The target was a redoxin domain-containing protein from leotiomyceta.

Target sequence: MLATRRSAATAIIRASRRAALFHSTRPSFVKVGDGLPDLEVLTENSPGNKVNLAKELKEGKGLIIGSPGAFSPACSAAYVPGFANHPKLTGAGKVFVVSVNDAFVTGAWSKVIDPEQKSGIRFLGDANGEFTKALDLDFDASSIFGNHRSKRYVLVIEDGKVQKTFIEPDNTGLNGKNMRDKAPRIFAKGS

Starting nanobody (VHH) binder, numbered sequentially: EVQLVESGGGLVQAGGSLRLSCAASGFLRGVLVRTWYRQAPGKEREWVAAIVSDGKTVYADSVKGRFTISRDNSKNTVYLQMNSLKPEDTAVYYCNVLIEVSAYAQPQYWGQGTQVTVSS

Co-folded model of the target and the binder:
């Protein structure tokens, strides 16, 4: 009977199409509707404590806040504190700050930004840049200093999917003006 | 090129005090944070205390109230005053500096460590 063979061939073709779509996940920037990278590469406080954001944010609301580097003056003075101190932060769900640093650096940074740990923000290290690169949000500095850094970005997540993106262009924040005040804008529409 | 050298470690009885120093040789520019870490045998390296370029200090919960980080910028030196020492504080203590040379790079430098042993 042709129906049985046709059904098996259809299943193989659909599985191949899913694999092809997954492999052709674009070199384009992360966009609205995307799922999160299903990677166990981010670390919290110690290199052995791995975190998978696709699992953490599978359900509910969340924010992912990307930083070019822990302890940078702009990120430490305005950008991250703008979120940590925002009165609507509790309505954002699970909130994560990610930078291309090791777990020790990000753990120490969290103590500087949130010394009483009242914000609920979790600071994660992307030591090898794998999570950041999977989102196509890395900033290529390898020709100068041998590593990649993260762009400044915010991803609004709901039920494992990107709902909004706020991505600073490649200007690196030398002027220091772009994302520092984004917390008010990100939260203003959610009243 | 920056080289960090720790000193001031040693053997001390529980309840005692030690003061560690971390001197930088070379020109120190673009400092973001100076940090003390420690590593006990068979354990992962752990964060202890940090002093940020603006002078703000932070401590791990296990040492808060007992340890004080400070600096003397004229000597490029960071200190860790350790009071009320416990056997659990026994470790090799490392200093670290994180600097920003550009928007593209934040190199770290580590000292070779100084042993602190707290006997009961």
């Amino acid at each position: 009977m042709l129906a049985t063979r046709r059904s098996a061939a259809t299943a193989i073709i659909r599985a191949s199409r899913r694999a092809a779509l997954f492999h052709s996940t674009r070199p384009s920037f992360v966009k609205v509707g995307d799922g999160l990278p299903d990677l166990e590469v981010l670390t919290e406080n110690s290199p052995g404590n791995k975190v998978n954001l696709a699992k953490e944010l599978k359900e509910g609301k969340g924010l992912i806040i990307g930083s070019p580097g822990a302890f940078s003056p702009a990120c430490s003075a305005a950008y991250v504190p703008g979120f940590a101190n925002h009165p609507k932060l509790t309505g954002a769900g699970k909130v994560f700050v990610v930078s291309v640093n090791d777990a020790f650096v990000t753990g120490a940074w969290s103590k500087v930004i949130d010394p009483e740990q009242k914000s609920g923000i979790r600071f994660l290290g992307d030591a090898n840049g794998e999570f950041t690169k999977a989102l196509d949000l890395d900033f290529d500095a390898s020709s100068i200093f041998g590593n990649h850094r993260s762009k400044r970005y915010v991803l609004v997540i709901e039920d494992g999917k990107v709902q909004k993106t706020f991505i600073e262009p490649d200007n690196t924040g030398l002027n220091g003006k772009n994302m520092r005040d984004k917390a008010p804008r990100i939260f203003a529409k959610g009243s | 090129e920056v080289q960090l050298v720790e000193s001031g470690g040693g053997l001390v009885q529980a309840g005692g005090s030690l003061r560690l120093s971390c001197a930088a040789s070379g020109f120190l520019r673009g400092v973001l944070v100076r940090t003390w870490y420690r590593q006990a045998p068979g354990k992962e390296r752990e964060w202890v205390a940090a002093i940020v370029s603006d002078g703000k200090t932070v401590y791990a919960d296990s040492v808060k109230g007992r340890f004080t980080i400070s600096r003397d910028n004229s000597k490029n030196t960071v200190y860790l005053q350790m009071n009320s020492l416990k056997p659990e504080d026994t470790a090799v203590y490392y200093c670290n500096v994180l600097i920003e040379v550009s928007a593209y790079a934040q190199p770290q430098y580590w000292g070779q460590g100084t042993q602190v042993t707290v006997s009961s």

All structures and effects on binding reported here came from computation rather than laboratory measurement.

Editing the binder's Val101 to Tyr and Ser102 to Gly made predicted binding far weaker. Both original CDR3 residues had packed against target Phe145, whereas the variant could not be placed on the target with confidence. Added bulk or a looser backbone may have disturbed the loop, and the starting design remained the baseline.

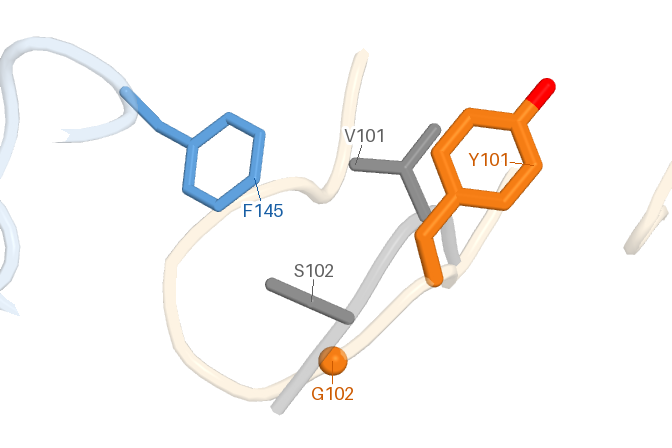
Val101 to Tyr and Ser102 to Gly near target Phe145, with the variant laid onto the earlier pose (old side chains gray, new ones orange, target residues blue). Only one of the repeated predictions is pictured each time, with dashes for its possible hydrogen bonds; some don't hold up in repeat predictions, and the text doesn't count them.

With Glu100 to Gln and Tyr104 to Phe, both in CDR3, predicted affinity increased. Position 100 stayed peripheral, exchanging light contact with target Ser72 and Pro73 for light contact with Leu174. The binder's Phe104 kept the tyrosine's packing on target Phe139 and Ala141 and added a backbone hydrogen bond to Arg149. Those nonpolar neighbors may suit a ring without a hydroxyl, although neither edit was isolated. Both entered the baseline.

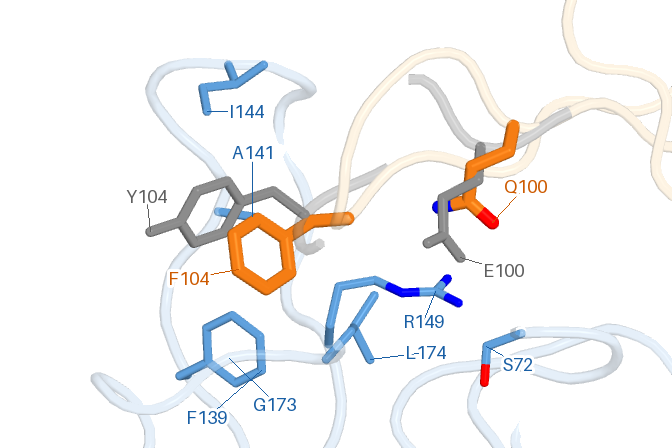
Tyr104 to Phe and Glu100 to Gln, with target Ser72, Phe139, Ala141, Arg149 and Leu174.

Ala105 to Gly with Pro107 to Ala was predicted to be helpful. The contacts did not explain this: binder residues 102 and 105 stopped packing on target Phe145, and Ala107 only grazed it. Both edits give the backbone more freedom, which may have let CDR3 settle more comfortably. The pair was carried forward.

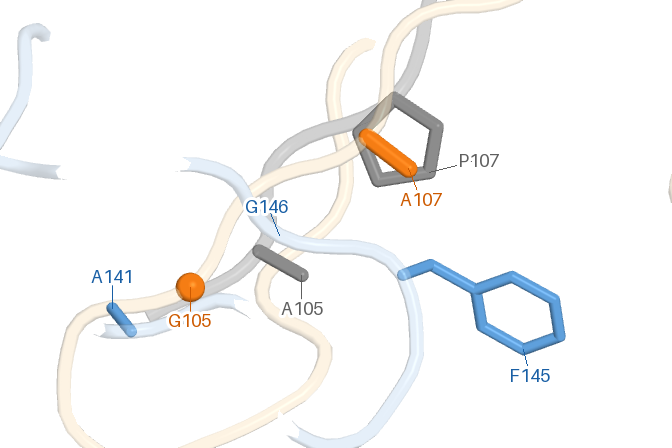
Ala105 to Gly and Pro107 to Ala, with target Ala141, Phe145 and Gly146.

Predicted affinity decreased with Phe104 to Gly and Gln106 to Glu. Glycine gave up the packing on target Phe139 and only brushed Phe145. Gln106 had lain against target Gly69 and Arg149, hydrogen bonding to Asn101 and the Ala70 backbone. Glutamate, which lacks the amide's hydrogen bond donor, replaced this network with a salt bridge to Arg149. The pose also shifted, taking binder Trp47 off target Ala108 and binder Val58 off target Val112. The baseline was unchanged.

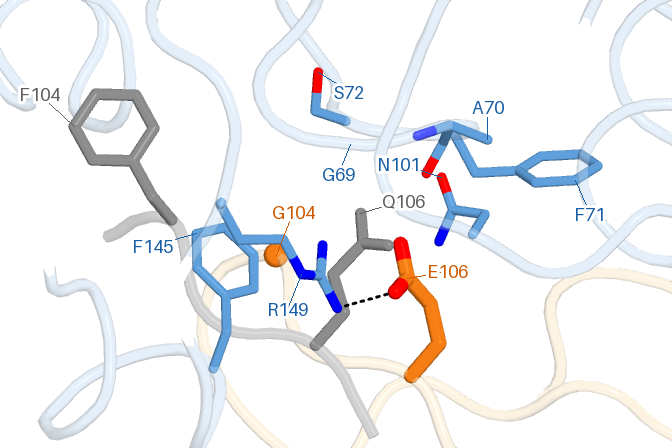
Gln106 to Glu and Phe104 to Gly, with target Gly69, Ala70, Asn101, Phe145 and Arg149.

Lys56 to Tyr in CDR2, together with Phe104 to Leu, was predicted to be highly damaging. Lys56 had hydrogen bonded to the backbone of Val112 in a target helix, whereas tyrosine only packed on that residue. Leu104 still reached target Phe139. The lost polar contact or the missing aromatic ring could have contributed, and neither edit was kept.

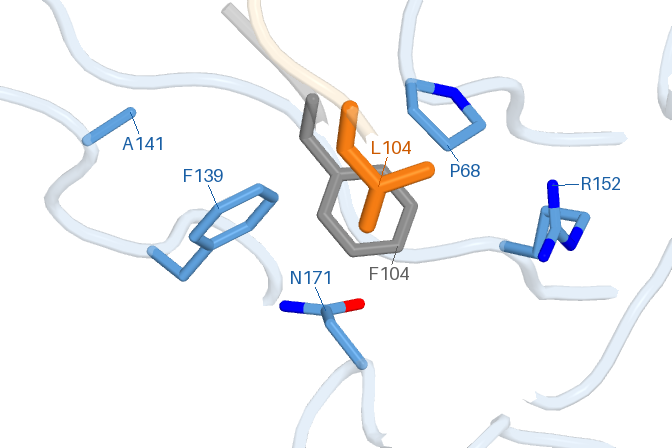
Phe104 to Leu, with target Pro68, Phe139 and Ala141.

For Phe104 to Tyr with Gly105 to Asp, predicted affinity was lower. Yet Tyr104 kept target Phe139, added packing on Pro68 and Leu174, and hydrogen bonded to the Thr172 backbone. Asp105, replacing a glycine without stable contacts, packed on target Ala141 and Ser142 and hydrogen bonded to the latter. Elsewhere, binder Leu98 lost its packing on target Val105. The new contacts may not have repaid that loss or the cost of partly burying a charge, and the pair was dropped.

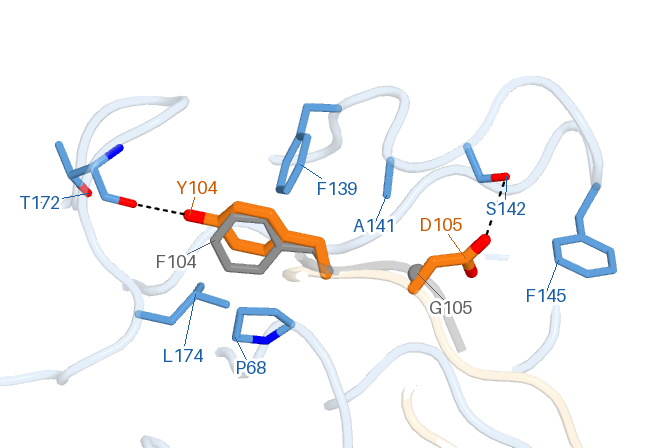
Phe104 to Tyr and Gly105 to Asp, with target Pro68, Phe139, Ala141, Ser142, Thr172 and Leu174.

Pairing Phe104 to Tyr with Gln108 to Asp lowered predicted affinity sharply. No reliable pose emerged. Because Tyr104 had allowed a pose in earlier designs, suspicion fell mainly on Asp108: the glutamine had hydrogen bonded to target Asp102, which another carboxylate would be expected to repel. The baseline stood.

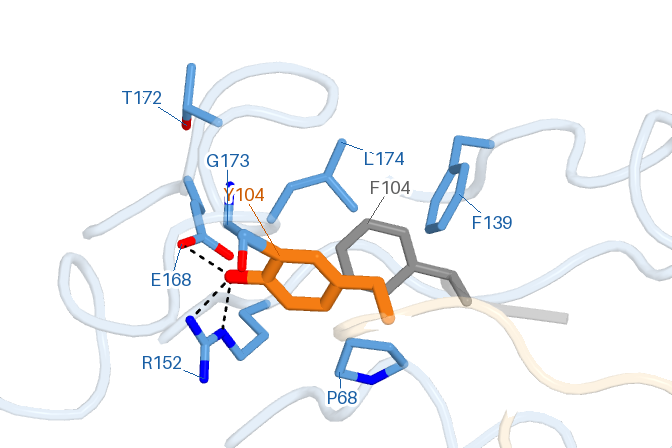
Phe104 to Tyr, with target Pro68, Phe139, Thr172 and Leu174.

Gln100 to Glu, a return to the starting residue, with Gln108 to Ser was predicted to be advantageous. Gln100 had no persistent contact in the baseline, but glutamate formed a salt bridge with target Arg149. Ser108 lost the hydrogen bond to target Asp102 and made only light contact with Asp102 and Val105. The charge pairing was a plausible source of the gain, though the starting design's Glu100 had not formed it, so it probably depended on the rest of the loop. This variant became the baseline.

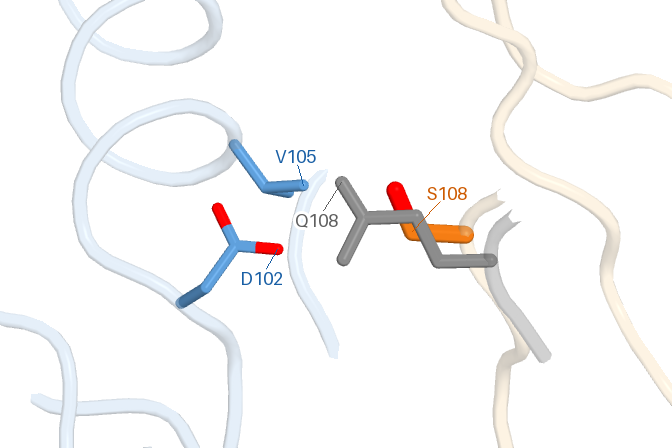
Gln108 to Ser, with target Asp102 and Val105.

Predicted binding was much weaker after Val58 to Pro in CDR2 and Ser108 to Tyr. The contacts offered little explanation. Pro58 still packed on target Val112, and Tyr108 hydrogen bonded to target Asp102. Binder Val52 also gained packing on target Phe71, and the Gln106 backbone gained a hydrogen bond to target Asn147. Proline may have strained CDR2, or tyrosine may have been too bulky. Both edits were discarded.

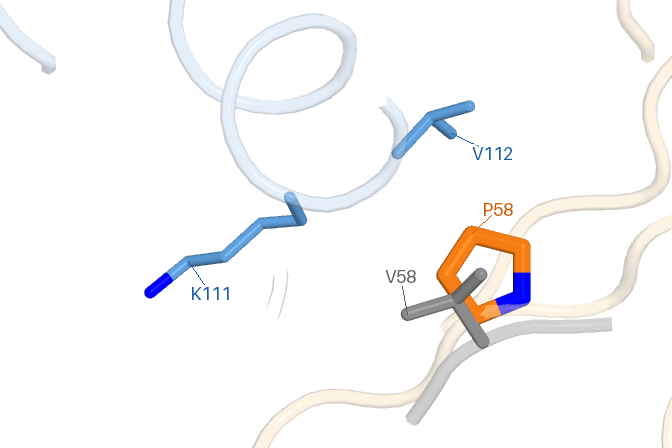
Val58 to Pro, with target Lys111 and Val112.

Lys56 to Glu with Ala103 to Pro was predicted to be very harmful. The model lacked a dependable pose. Glutamate could not supply the donor that lysine had offered to the target's Val112 backbone. Ala103 had only skimmed target Arg149 and Leu174, so any harm from proline may have come through the shape of CDR3. The baseline was retained.

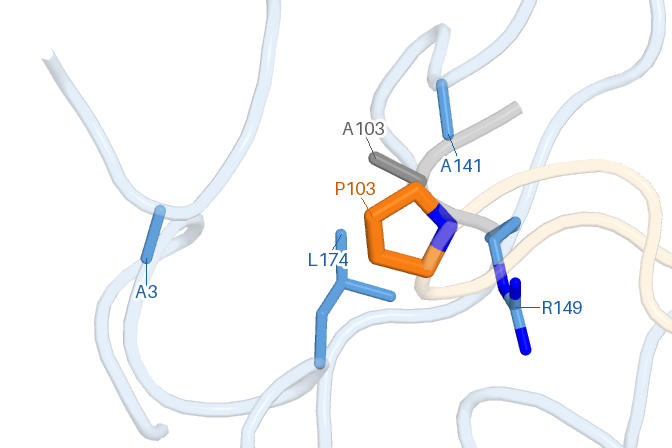
Ala103 to Pro, laid onto the earlier pose, with target Ala141, Arg149 and Leu174.

Leu32 to His in CDR1 and Gly105 to Pro caused a large decrease in predicted affinity. The binder's position became uncertain. Leu32 had packed on Phe71 in a target loop, a nonpolar surface probably less suited to histidine. Gly105 had only grazed target Ala141 and Arg149, but proline would restrict the backbone next to the hydrogen bonds of binder Gln106. Neither edit was adopted.

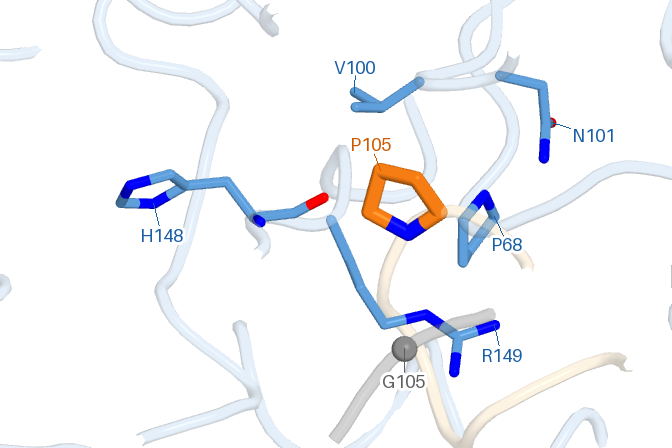
Gly105 to Pro, laid onto the earlier pose, with target Pro68, Asn101, His148 and Arg149.

Predicted affinity was far lower with Lys56 to Asp and Leu98 to Trp. Again, no trustworthy pose was found. Aspartate removed the donor to the target's Val112 backbone. In CDR3, Leu98 had packed against both target Phe71 and Val105, where tryptophan may not have had room. The baseline did not change.

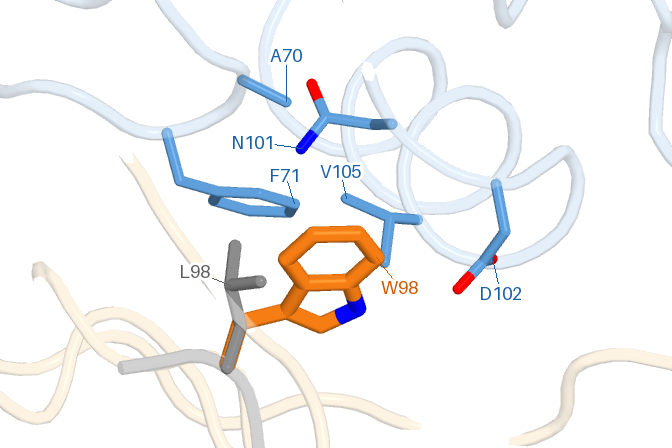
Leu98 to Trp, laid onto the earlier pose, with target Ala70, Phe71, Asp102 and Val105.

The combination of Ala103 to Gln and Gln106 to Glu was predicted to be severely damaging. The variant could not be positioned reliably. As with the earlier Glu106 variant, losing the amide that bonded to target Asn101 and the Ala70 backbone was a likely cause. A longer side chain at 103, near target Arg149 and Leu174, may also have mattered. The pair was set aside.

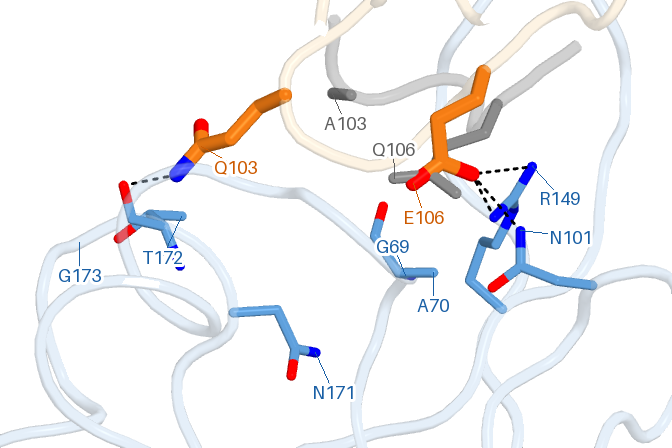
Gln106 to Glu and Ala103 to Gln, with target Gly69, Ala70, Asn101 and Arg149.

Phe104 to Thr with Gly105 to Glu gave weaker predicted binding. In this baseline the binder's Phe104 rested on target Ala141. Threonine instead packed on target Phe139 and Arg149, with a hydrogen bond between its backbone and that of Arg149. Glu105 packed on target Gly146, and binder Val52 gained contact with target Phe71. These contacts did not account for the decline, which might reflect the loss of the ring or of glycine's flexibility. The baseline was kept.

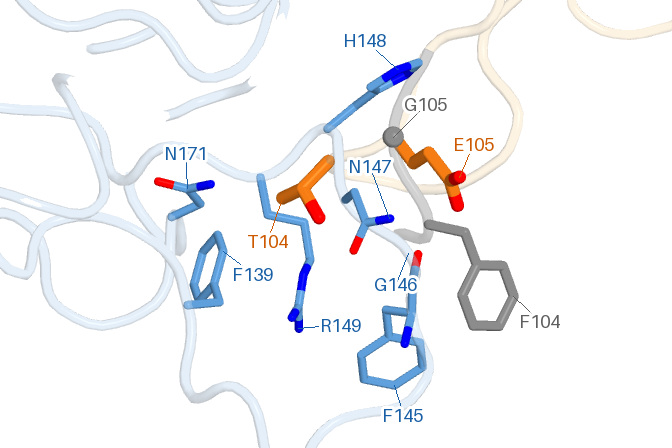
Phe104 to Thr and Gly105 to Glu, with the old binder laid onto the new pose and target Phe139, Gly146 and Arg149.

Gln106 to Thr with Ser108 to Leu reduced predicted affinity greatly. No convincing pose remained. Threonine was probably too short to reproduce the glutamine's bonds to target Ala70 and Asn101, while leucine would bring nonpolar bulk beside the charged target Asp102. Neither edit was carried forward.

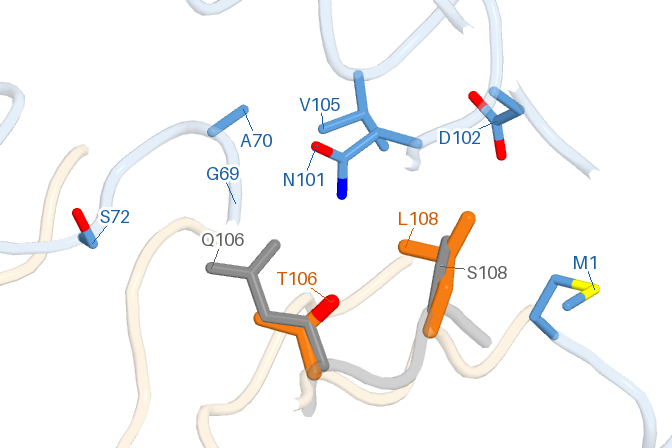
Gln106 to Thr and Ser108 to Leu, with target Gly69, Ala70, Asn101, Asp102 and Val105.

The best design differed from the start by Tyr104 to Phe, Ala105 to Gly, Pro107 to Ala and Gln108 to Ser. Its predicted binding was far stronger, and its interface was modelled with moderate confidence.

Final binder sequence: EVQLVESGGGLVQAGGSLRLSCAASGFLRGVLVRTWYRQAPGKEREWVAAIVSDGKTVYADSVKGRFTISRDNSKNTVYLQMNSLKPEDTAVYYCNVLIEVSAFGQASYWGQGTQVTVSS

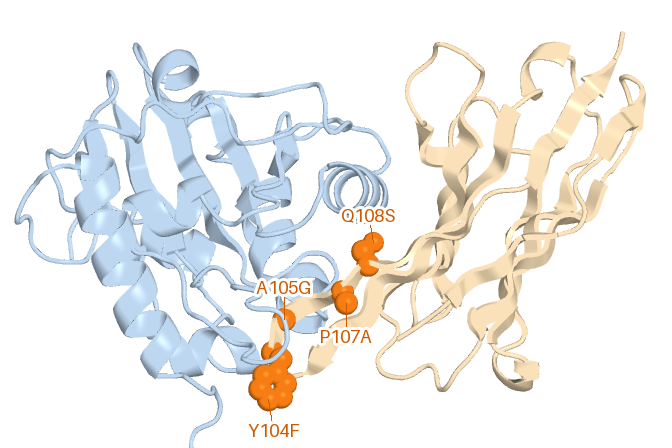
The final complex, with the target pale blue, the binder pale orange and side chains that differ from the start as orange spheres.

The predictions favored nonpolar coverage of target Phe71 by binder Leu32, Val33 and Leu98, with Leu98 also reaching target Val105. On the target's helical surface, Phe104 was contacted by framework Tyr37, Arg45 and Trp110, Ala108 and Lys111 by framework Trp47, and Val112 by CDR2 Val52 and Val58. The framework contacts were never tested by an edit.

The favored polar contacts were a donor at binder position 56 (Lys) for the target's Val112 backbone, an acid at 100 (Glu) for target Arg149, and a long neutral amide at 106 (Gln) for target Asn101 and the Ala70 backbone. Within CDR3, the predictions also preferred Phe at 104 against the target's Phe139 and Ala141 patch, with small residues at 103, 105, 107 and 108.

They disfavored replacing the binder's Lys56 or Gln106, acids at 105 or 108, bulky residues at 98, 101 or 108, and proline at 58, 103 or 105. Because every variant carried two edits, these preferences for individual positions remained inferences.